Researcher: The target, a peptidase A2 domain-containing protein from Glomeromycetes, has a lone tryptophan near its C-terminus. How does our 80-residue minibinder meet it?

Target: MPEDANTDYFGPIDDNYFPNMYDVLLTDVNSKDLHEEISELLKAKYLSYSPASEFKEVYGIIYGKHNRIFVSLPVKVKRQAKNVHFLVDTGSPSTYICEEVYESLKATIRNTSSPRSVLINNKATHVFLPPVNSHFTGVNVLEWII

Starting binder: QDIARAVFFPDSMILKIVFDDGSVIFLKIPSSDPEIRERLLKLFASHSSLRPDDDSDDFKYVVNSGGASLSDFLKKFFKN

The two are predicted to dock like this:
């Protein structure tokens, strides 16, 4: 919870509720997989220039023994749009973009507790860095927005 | 945006998800895993309001939804 005005309420809260407390154990996926096997399966090279800032038809795969959903979407901060592979996780409280993506976009990183606005598939989206001690620091996570 | 419908193409092992705004996601399912294929077929077949019409020359199964219930439907397919 943003520490603004009301600090008295703390009902039962899922440990994954706050962006900096979320974690997912990814023993079967890391940044190398994003660059290699996941890029092959998606037919899109991770962190290459995207031909567009928005796709109406998005391509994804079901990957690994835990049936993880990965999609490739263009991410843009300033002038460059890059192909970014996201794990889709309906249980995630937020959308996360890892440091490698910011480095590729030549964008600065302020800190892990503050959201930043980026364009994902041409939609302004508030995103966080994966928490420092999480098990997915090299992977991007897209909350399922329905 | 809500999911308007899901379409499963068992011959190509593609799951197509159509959203209310007209955007589309295509998910390639591992064709080498028969358990996933059978789970998808069972899931689509077991929903009577979502069962595709028989043999209209379509090699696909169609599930229509008016909202978030389709998201819950897909979660049942993708276990923890």
């Amino acid at each position: 919870m943003p520490e603004d005005a009301n600090t008295d309420y703390f009902g039962p809260i899922d440990d994954n509720y706050f962006p900096n407390m979320y974690d997912v154990l990814l023993t079967d996926v890391n940044s190398k997989d994003l660059h290699e096997e996941i890029s092959e399966l998606l037919k899109a090279k991770y962190l290459s220039y995207s031909p567009a800032s928005e796709f109406k038809e998005v391509y994804g795969i079901i990957y690994g023994k835990h049936n993880r959903i990965f999609v490739s979407l263009p991410v843009k901060v300033k002038r460059q749009a890059k192909n970014v592979h996201f794990l889709v996780d309906t249980g995630s409280p937020s959308t996360y973009i890892c440091e490698e993506v910011y480095e590729s976009l030549k964008a600065t990183i302020r800190n892990t507790s503050s959201p930043r606005s980026v364009l994902i598939n041409n939609k302004a989206t508030h995103v966080f860095l994966p928490p420092v001690n999480s098990h997915f620091t090299g992977v991007n996570v897209l909350e399922w927005i329905i | 945006q809500d999911i308007a419908r899901a379409v499963f193409f068992p011959d190509s092992m593609i799951l197509k998800i159509v959203f209310d705004d007209g955007s589309v996601i295509f998910l390639k399912i591992p064709s080498s895993d028969p358990e996933i294929r059978e789970r998808l077929l069972k899931l689509f077949a077991s929903h009577s309001s979502l069962r595709p019409d028989d043999d209209s020359d379509d090699f696909k199964y169609v599930v229509n939804s008016g909202g978030a219930s389709l998201s819950d439907f897909l979660k049942k397919f993708f276990k923890n």

Modeller: Binder Ile3 and Phe19 rest on that residue, Trp144. The binder's third strand pairs with the target's backbone from Lys56 to Ile62, while its second helix reaches target Ile69 and Thr90. All structures and effects on binding here are computed judgements from a prediction model, not measurements.

Researcher: With that as the template, what does S23E/L27Q do?

Modeller: It brings a large predicted loss, and the binder has no reliable placement. Its Ser23 only grazes target Lys56, but Leu27 lies against target Gly60 and Ile69. A polar glutamine probably suits that greasy patch poorly, though either mutation could be responsible.

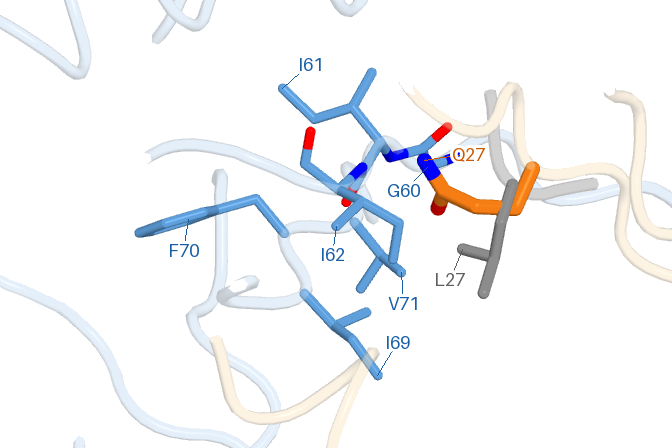
L27Q, overlaid on the earlier pose near target Gly60, Ile62 and Ile69, with the old side chain gray, the new one orange and target residues blue. Each close-up shows one of several predicted models, with close polar atoms joined by dashes; only those that persist from model to model count as bonds in the text.

Researcher: How about K28Y/N80H?

Modeller: Predicted binding is essentially unchanged. Tyr28 retains the backbone hydrogen bonds to target Gly60 and Ile62 and adds packing on Ile61, while His80 reaches target Lys65 and His66. Possibly offsetting this, binder Asp21 loses its salt bridge to target Lys123. Neither mutation is kept.

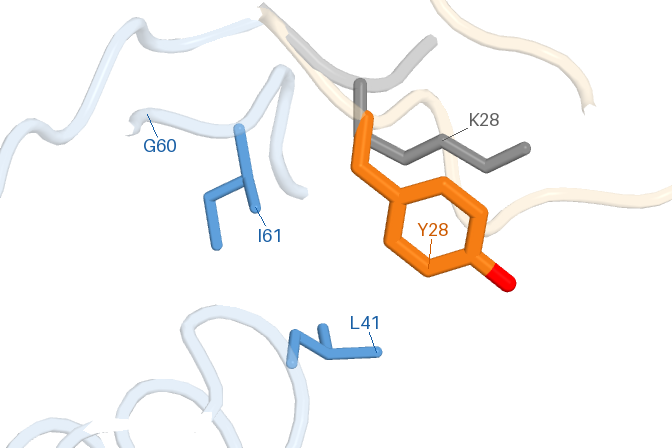
K28Y beside target Leu41, Gly60 and Ile61.

Researcher: And K28N?

Modeller: Again the prediction holds level, so the template stays. Asparagine makes the same bonds to target Gly60 and Ile62 as lysine. These come from the main chain, which may explain why such different side chains fit.

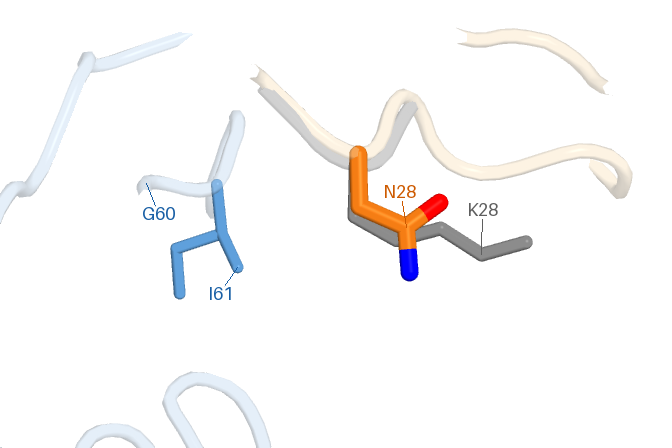
K28N near target Gly60 and Ile61.

Researcher: What happens with Q1M/K28E?

Modeller: That design is a predicted loss. Met1 settles against target Ile146, which glutamine only brushes, and Glu28 preserves the strand pairing. These contacts don't explain the drop, and the mutations can't be separated.

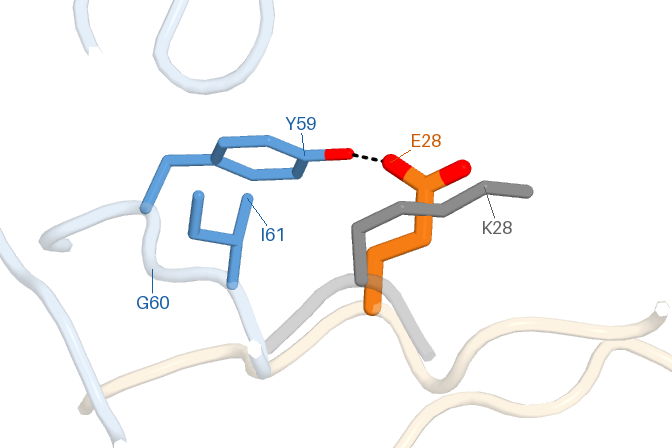
K28E alongside target Tyr59, Gly60 and Ile61.

Researcher: Does A68L matter?

Modeller: Not appreciably for predicted binding, and it isn't retained. Neither residue at this spot in the second helix has a lasting target contact. Elsewhere, binder Leu74 meets target Ile69 and the Lys123 salt bridge disappears.

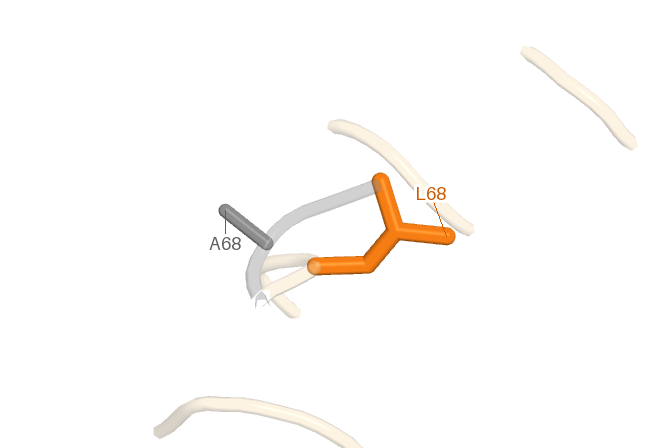
A68L, with the old binder overlaid on the new pose and no target residue close enough to draw.

Researcher: What about D33N?

Modeller: It gives a predicted gain and becomes the template. Asp33, in a binder loop, has no steady partner, whereas asparagine hydrogen-bonds to target Asn67. Its amide can donate as well as accept hydrogen bonds, which plausibly helps. Binder Phe19 and Ile25 also pick up target Ile145, and binder Ile36 meets target Ile62.

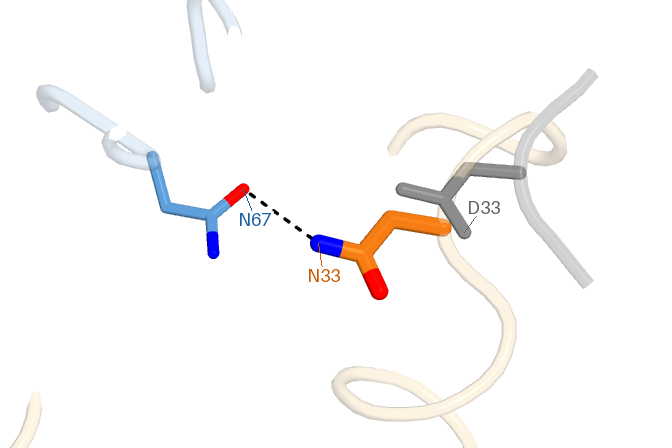
D33N next to target Asn67.

Researcher: How does F26H fare?

Modeller: The predicted effect is neutral, so phenylalanine stays. Its ring lies on target Glu57 and Tyr59. Histidine still rests on Tyr59 and preserves the backbone bonds to target Val58 and Gly60, but hydrogen-bonds to Glu57. Either ring seems acceptable on this partly polar surface.

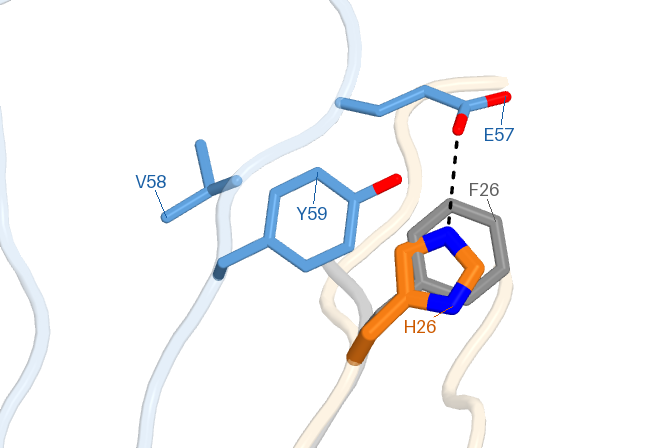
F26H with target Glu57, Val58 and Tyr59.

Researcher: And V24I?

Modeller: Predicted binding hardly moves, and the template is unchanged. Both branched residues suit a strand and bond through the backbone to target Lys56 and Val58. The longer isoleucine adds packing on target Glu57, but binder contacts with target Trp144 and Ile145 thin out.

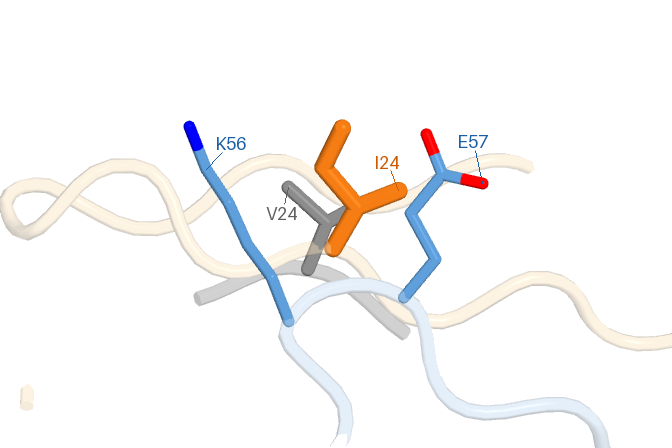
V24I beside target Lys56 and Glu57.

Researcher: What does N80H do by itself?

Modeller: It yields no predicted gain or loss and is set aside. The binder's terminal asparagine skims target Arg68 and Asp89. Histidine leans on Asp89, while binder Phe19 loses target Ile145.

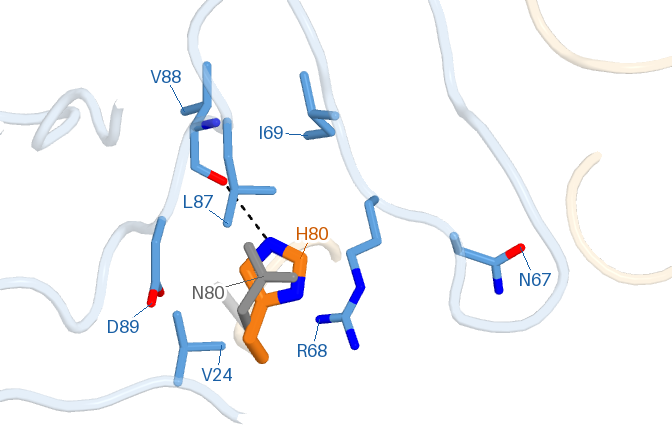
N80H near target Arg68, Leu87, Val88 and Asp89.

Researcher: And its neighbour, with K79F?

Modeller: The prediction is much the same, so lysine remains. It only grazes target Thr90, and phenylalanine does little more at Val88 and Thr90. The ring apparently finds no pocket to fill.

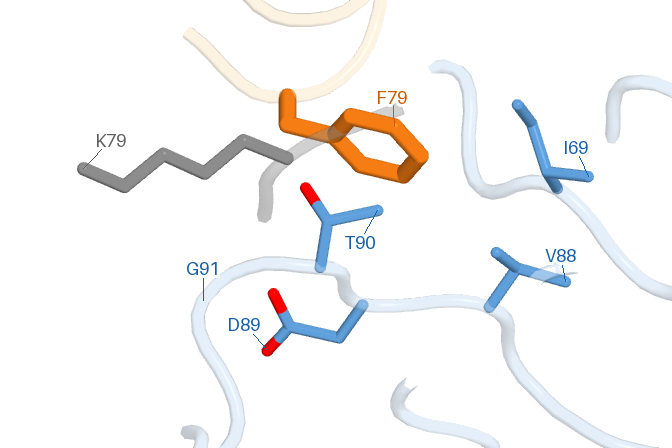
K79F near target Val88, Thr90 and Gly91.

Researcher: What comes of V24D/F77K?

Modeller: A large predicted loss, with no dependable binding arrangement. Binder Val24 belongs to the paired strand, and Phe77, on the second helix, lightly touches target Ile62. Aspartate is a poor strand former and would sit near target Glu57, while lysine puts charge by a hydrophobic surface. Either could be the cause.

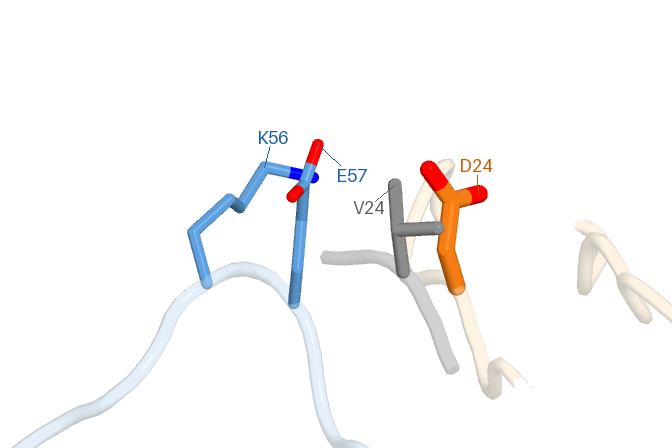
V24D by target Lys56 and Glu57.

Researcher: How about P30I/K75N?

Modeller: Predicted binding stays about even, and neither is adopted. Pro30 rests on target Ile62. Isoleucine, which has the backbone NH that proline lacks, hydrogen-bonds to it and packs on target Leu41 and Ile61. However, Asn75 largely gives up lysine's contacts with target Thr90 and Trp144, and the binder shifts. The effects may cancel.

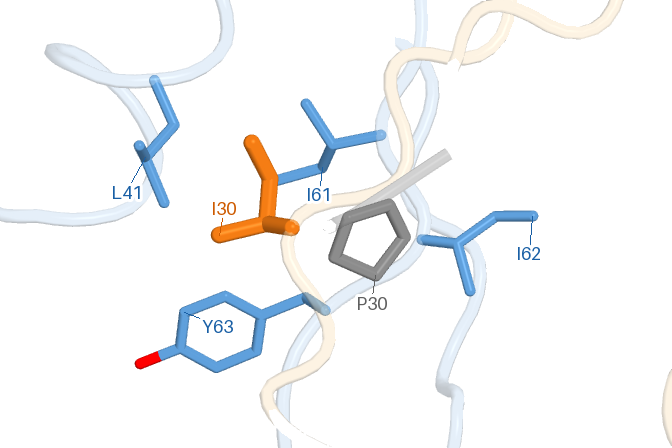
P30I among target Leu41, Ile61, Ile62 and Tyr63.

Researcher: What about Q1Y?

Modeller: The model predicts a loss. Glutamine already lies against target Ile146 in this template, so tyrosine finds no new partner, and binder contacts with target Ile145, Ile62 and Thr90 fall away. A bulky first residue may disturb how the binder sits.

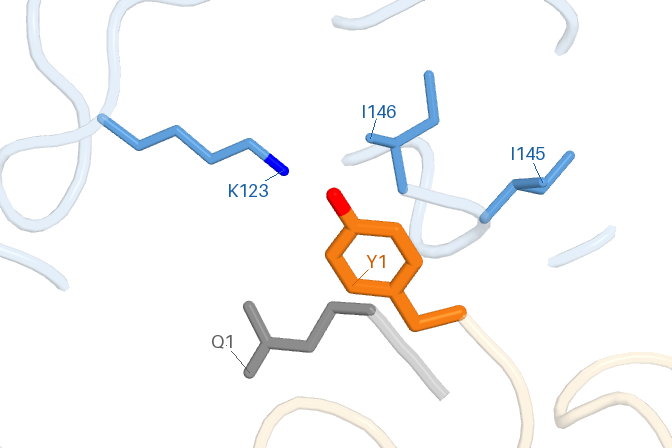
Q1Y near target Lys123, Ile145 and Ile146.

Researcher: And V24I/G67E?

Modeller: This pair is a predicted gain, and both enter the template. Ile24 again adds packing on target Glu57. Since that mutation alone is neutral, the benefit seems to need G67E. Yet neither glycine nor glutamate there steadily touches the target, so contacts don't explain it. Replacing glycine might stiffen that binder loop.

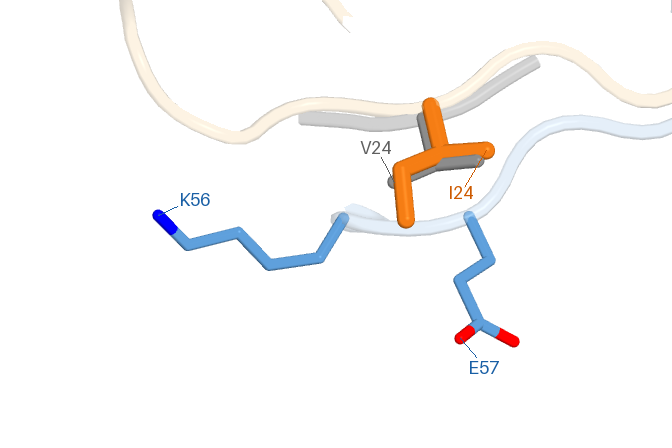
V24I, from the V24I/G67E design, with target Lys56 and Glu57.

Researcher: What does F26L/K28V do?

Modeller: It produces a predicted loss. Leu26 holds target Tyr59 but lacks the ring's contact with Glu57. Val28 keeps its backbone bond to target Gly60 and drops the one to Ile62, and the Lys123 salt bridge goes too. The strand may fit less snugly, but neither mutation can be singled out.

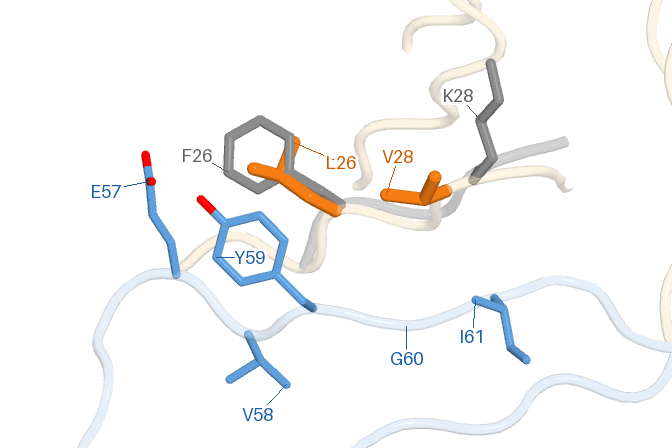
F26L/K28V along target Glu57 through Ile61.

Researcher: How does F78Y compare?

Modeller: It registers as a predicted loss. Phe78, on the binder's second helix, nestles against target Ile69 and Trp144 and makes a backbone bond to Thr90. Tyrosine touches Ile69 and Thr90 but loses both Trp144 and that bond. Its hydroxyl may be hard to accommodate in this hydrophobic pocket.

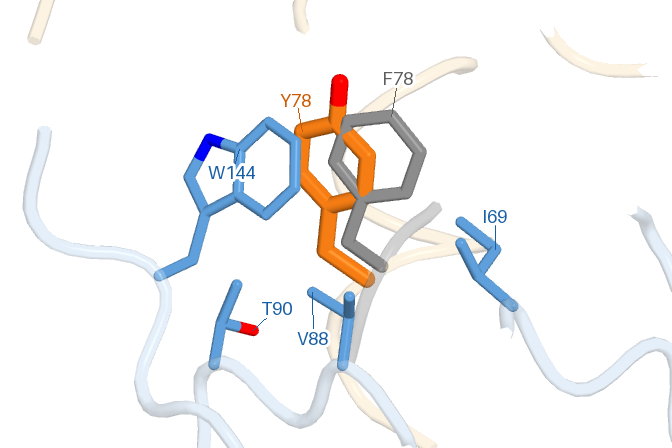
F78Y among target Ile69, Val88, Thr90 and Trp144.

Researcher: And F78L?

Modeller: Another predicted loss. Leucine retains only target Ile69, and binder Lys75 loses its backbone bond to target Thr90. Being nonpolar is apparently not enough, and the pocket seems to need phenylalanine's size and flat shape.

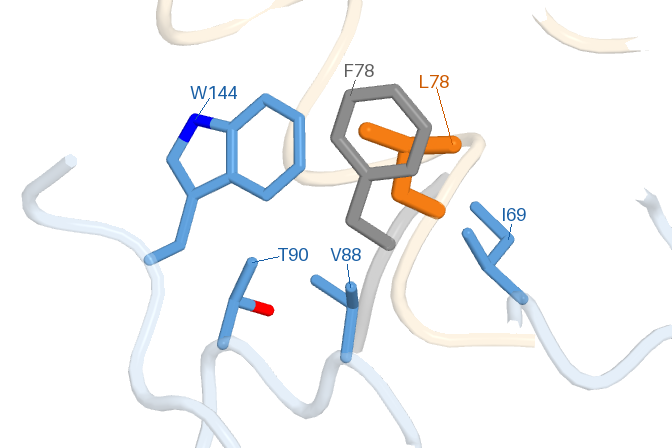
F78L among target Ile69, Val88, Thr90 and Trp144.

Researcher: What about I25L?

Modeller: Here there is a predicted gain, making this the template. Ile25, in the paired strand, only brushes target Val58, whereas leucine packs against both Val58 and Ile145. Branching farther from the backbone probably improves the fit. Binder Leu27 also gains target Ile61 and binder Phe77 gains target Ile69, although Lys28 loses its backbone bond to target Gly60.

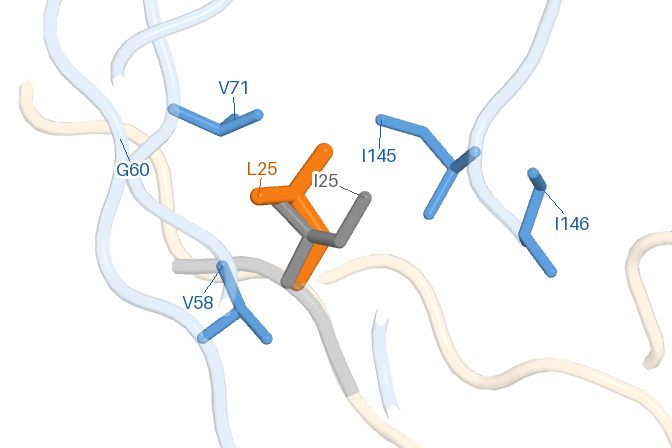
I25L near target Val58, Val71 and Ile145.

Researcher: What does F78Y do on this template?

Modeller: The result is a predicted loss. Phenylalanine now also reaches target Val88, while tyrosine packs only on Ile69 and Thr90. Backbone bonds from binder residues 75, 78 and 79 to target Thr90 vanish. Binder Lys28 regains its strand pairing, but that apparently cannot compensate.

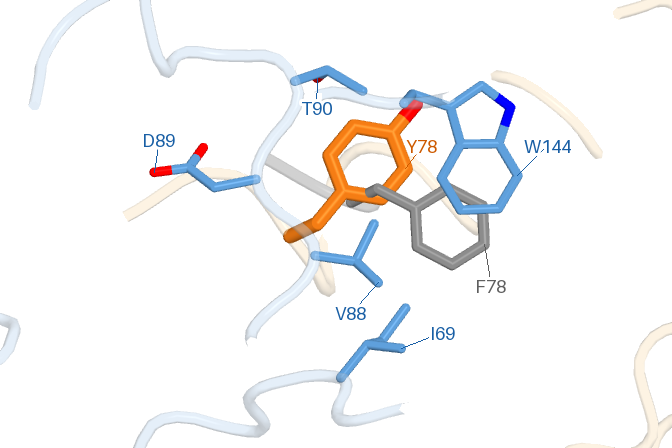
F78Y near target Ile69, Val88, Asp89, Thr90 and Trp144.

Researcher: Which design is best overall?

Modeller: The one carrying V24I/I25L/D33N/G67E, a large predicted gain over the start, with a confidently modelled interface.

Final binder: QDIARAVFFPDSMILKIVFDDGSILFLKIPSSNPEIRERLLKLFASHSSLRPDDDSDDFKYVVNSGEASLSDFLKKFFKN

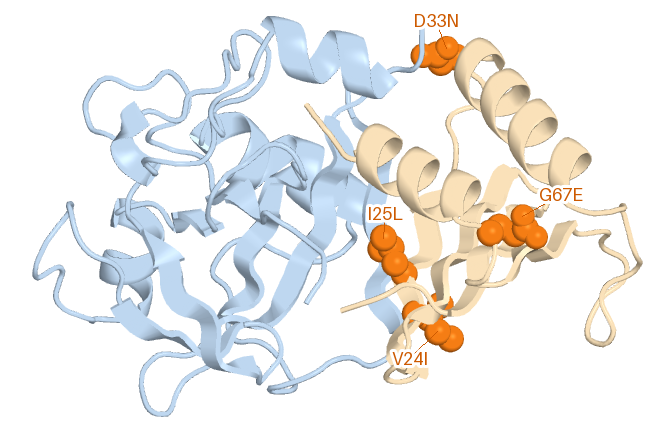
The final complex, with the target pale blue, the binder pale orange and side chains that differ from the start as orange spheres.

Researcher: So what does this target want from a binder?

Modeller: The predictions favor a strand paired with target Lys56, Val58 and Gly60. Along it, they favor a branched hydrophobic residue at binder position 24, leucine at 25 against target Val58 and Ile145, a ring at 26 over target Glu57 and Tyr59, and leucine at 27 toward target Ile69. Position 28 is more permissive.

Beside the strand, they favor phenylalanine at binder position 78, between target Ile69, Val88 and Trp144, with the nearby backbone bonded to Thr90. Binder Ile3 and Phe19 also cover Trp144, and Phe77 covers target Ile62 and Ile69. At the edge, asparagine at binder position 33 suits target Asn67. Glutamate at binder position 67 appears helpful alongside Ile24, despite having no steady contact.

They disfavor tyrosine or leucine at binder position 78 and tyrosine at position 1. Polar or charged replacements at 24, 27 and 77 look risky too, though that evidence comes only from paired mutations. Extra contacts at the rim often bring no predicted gain.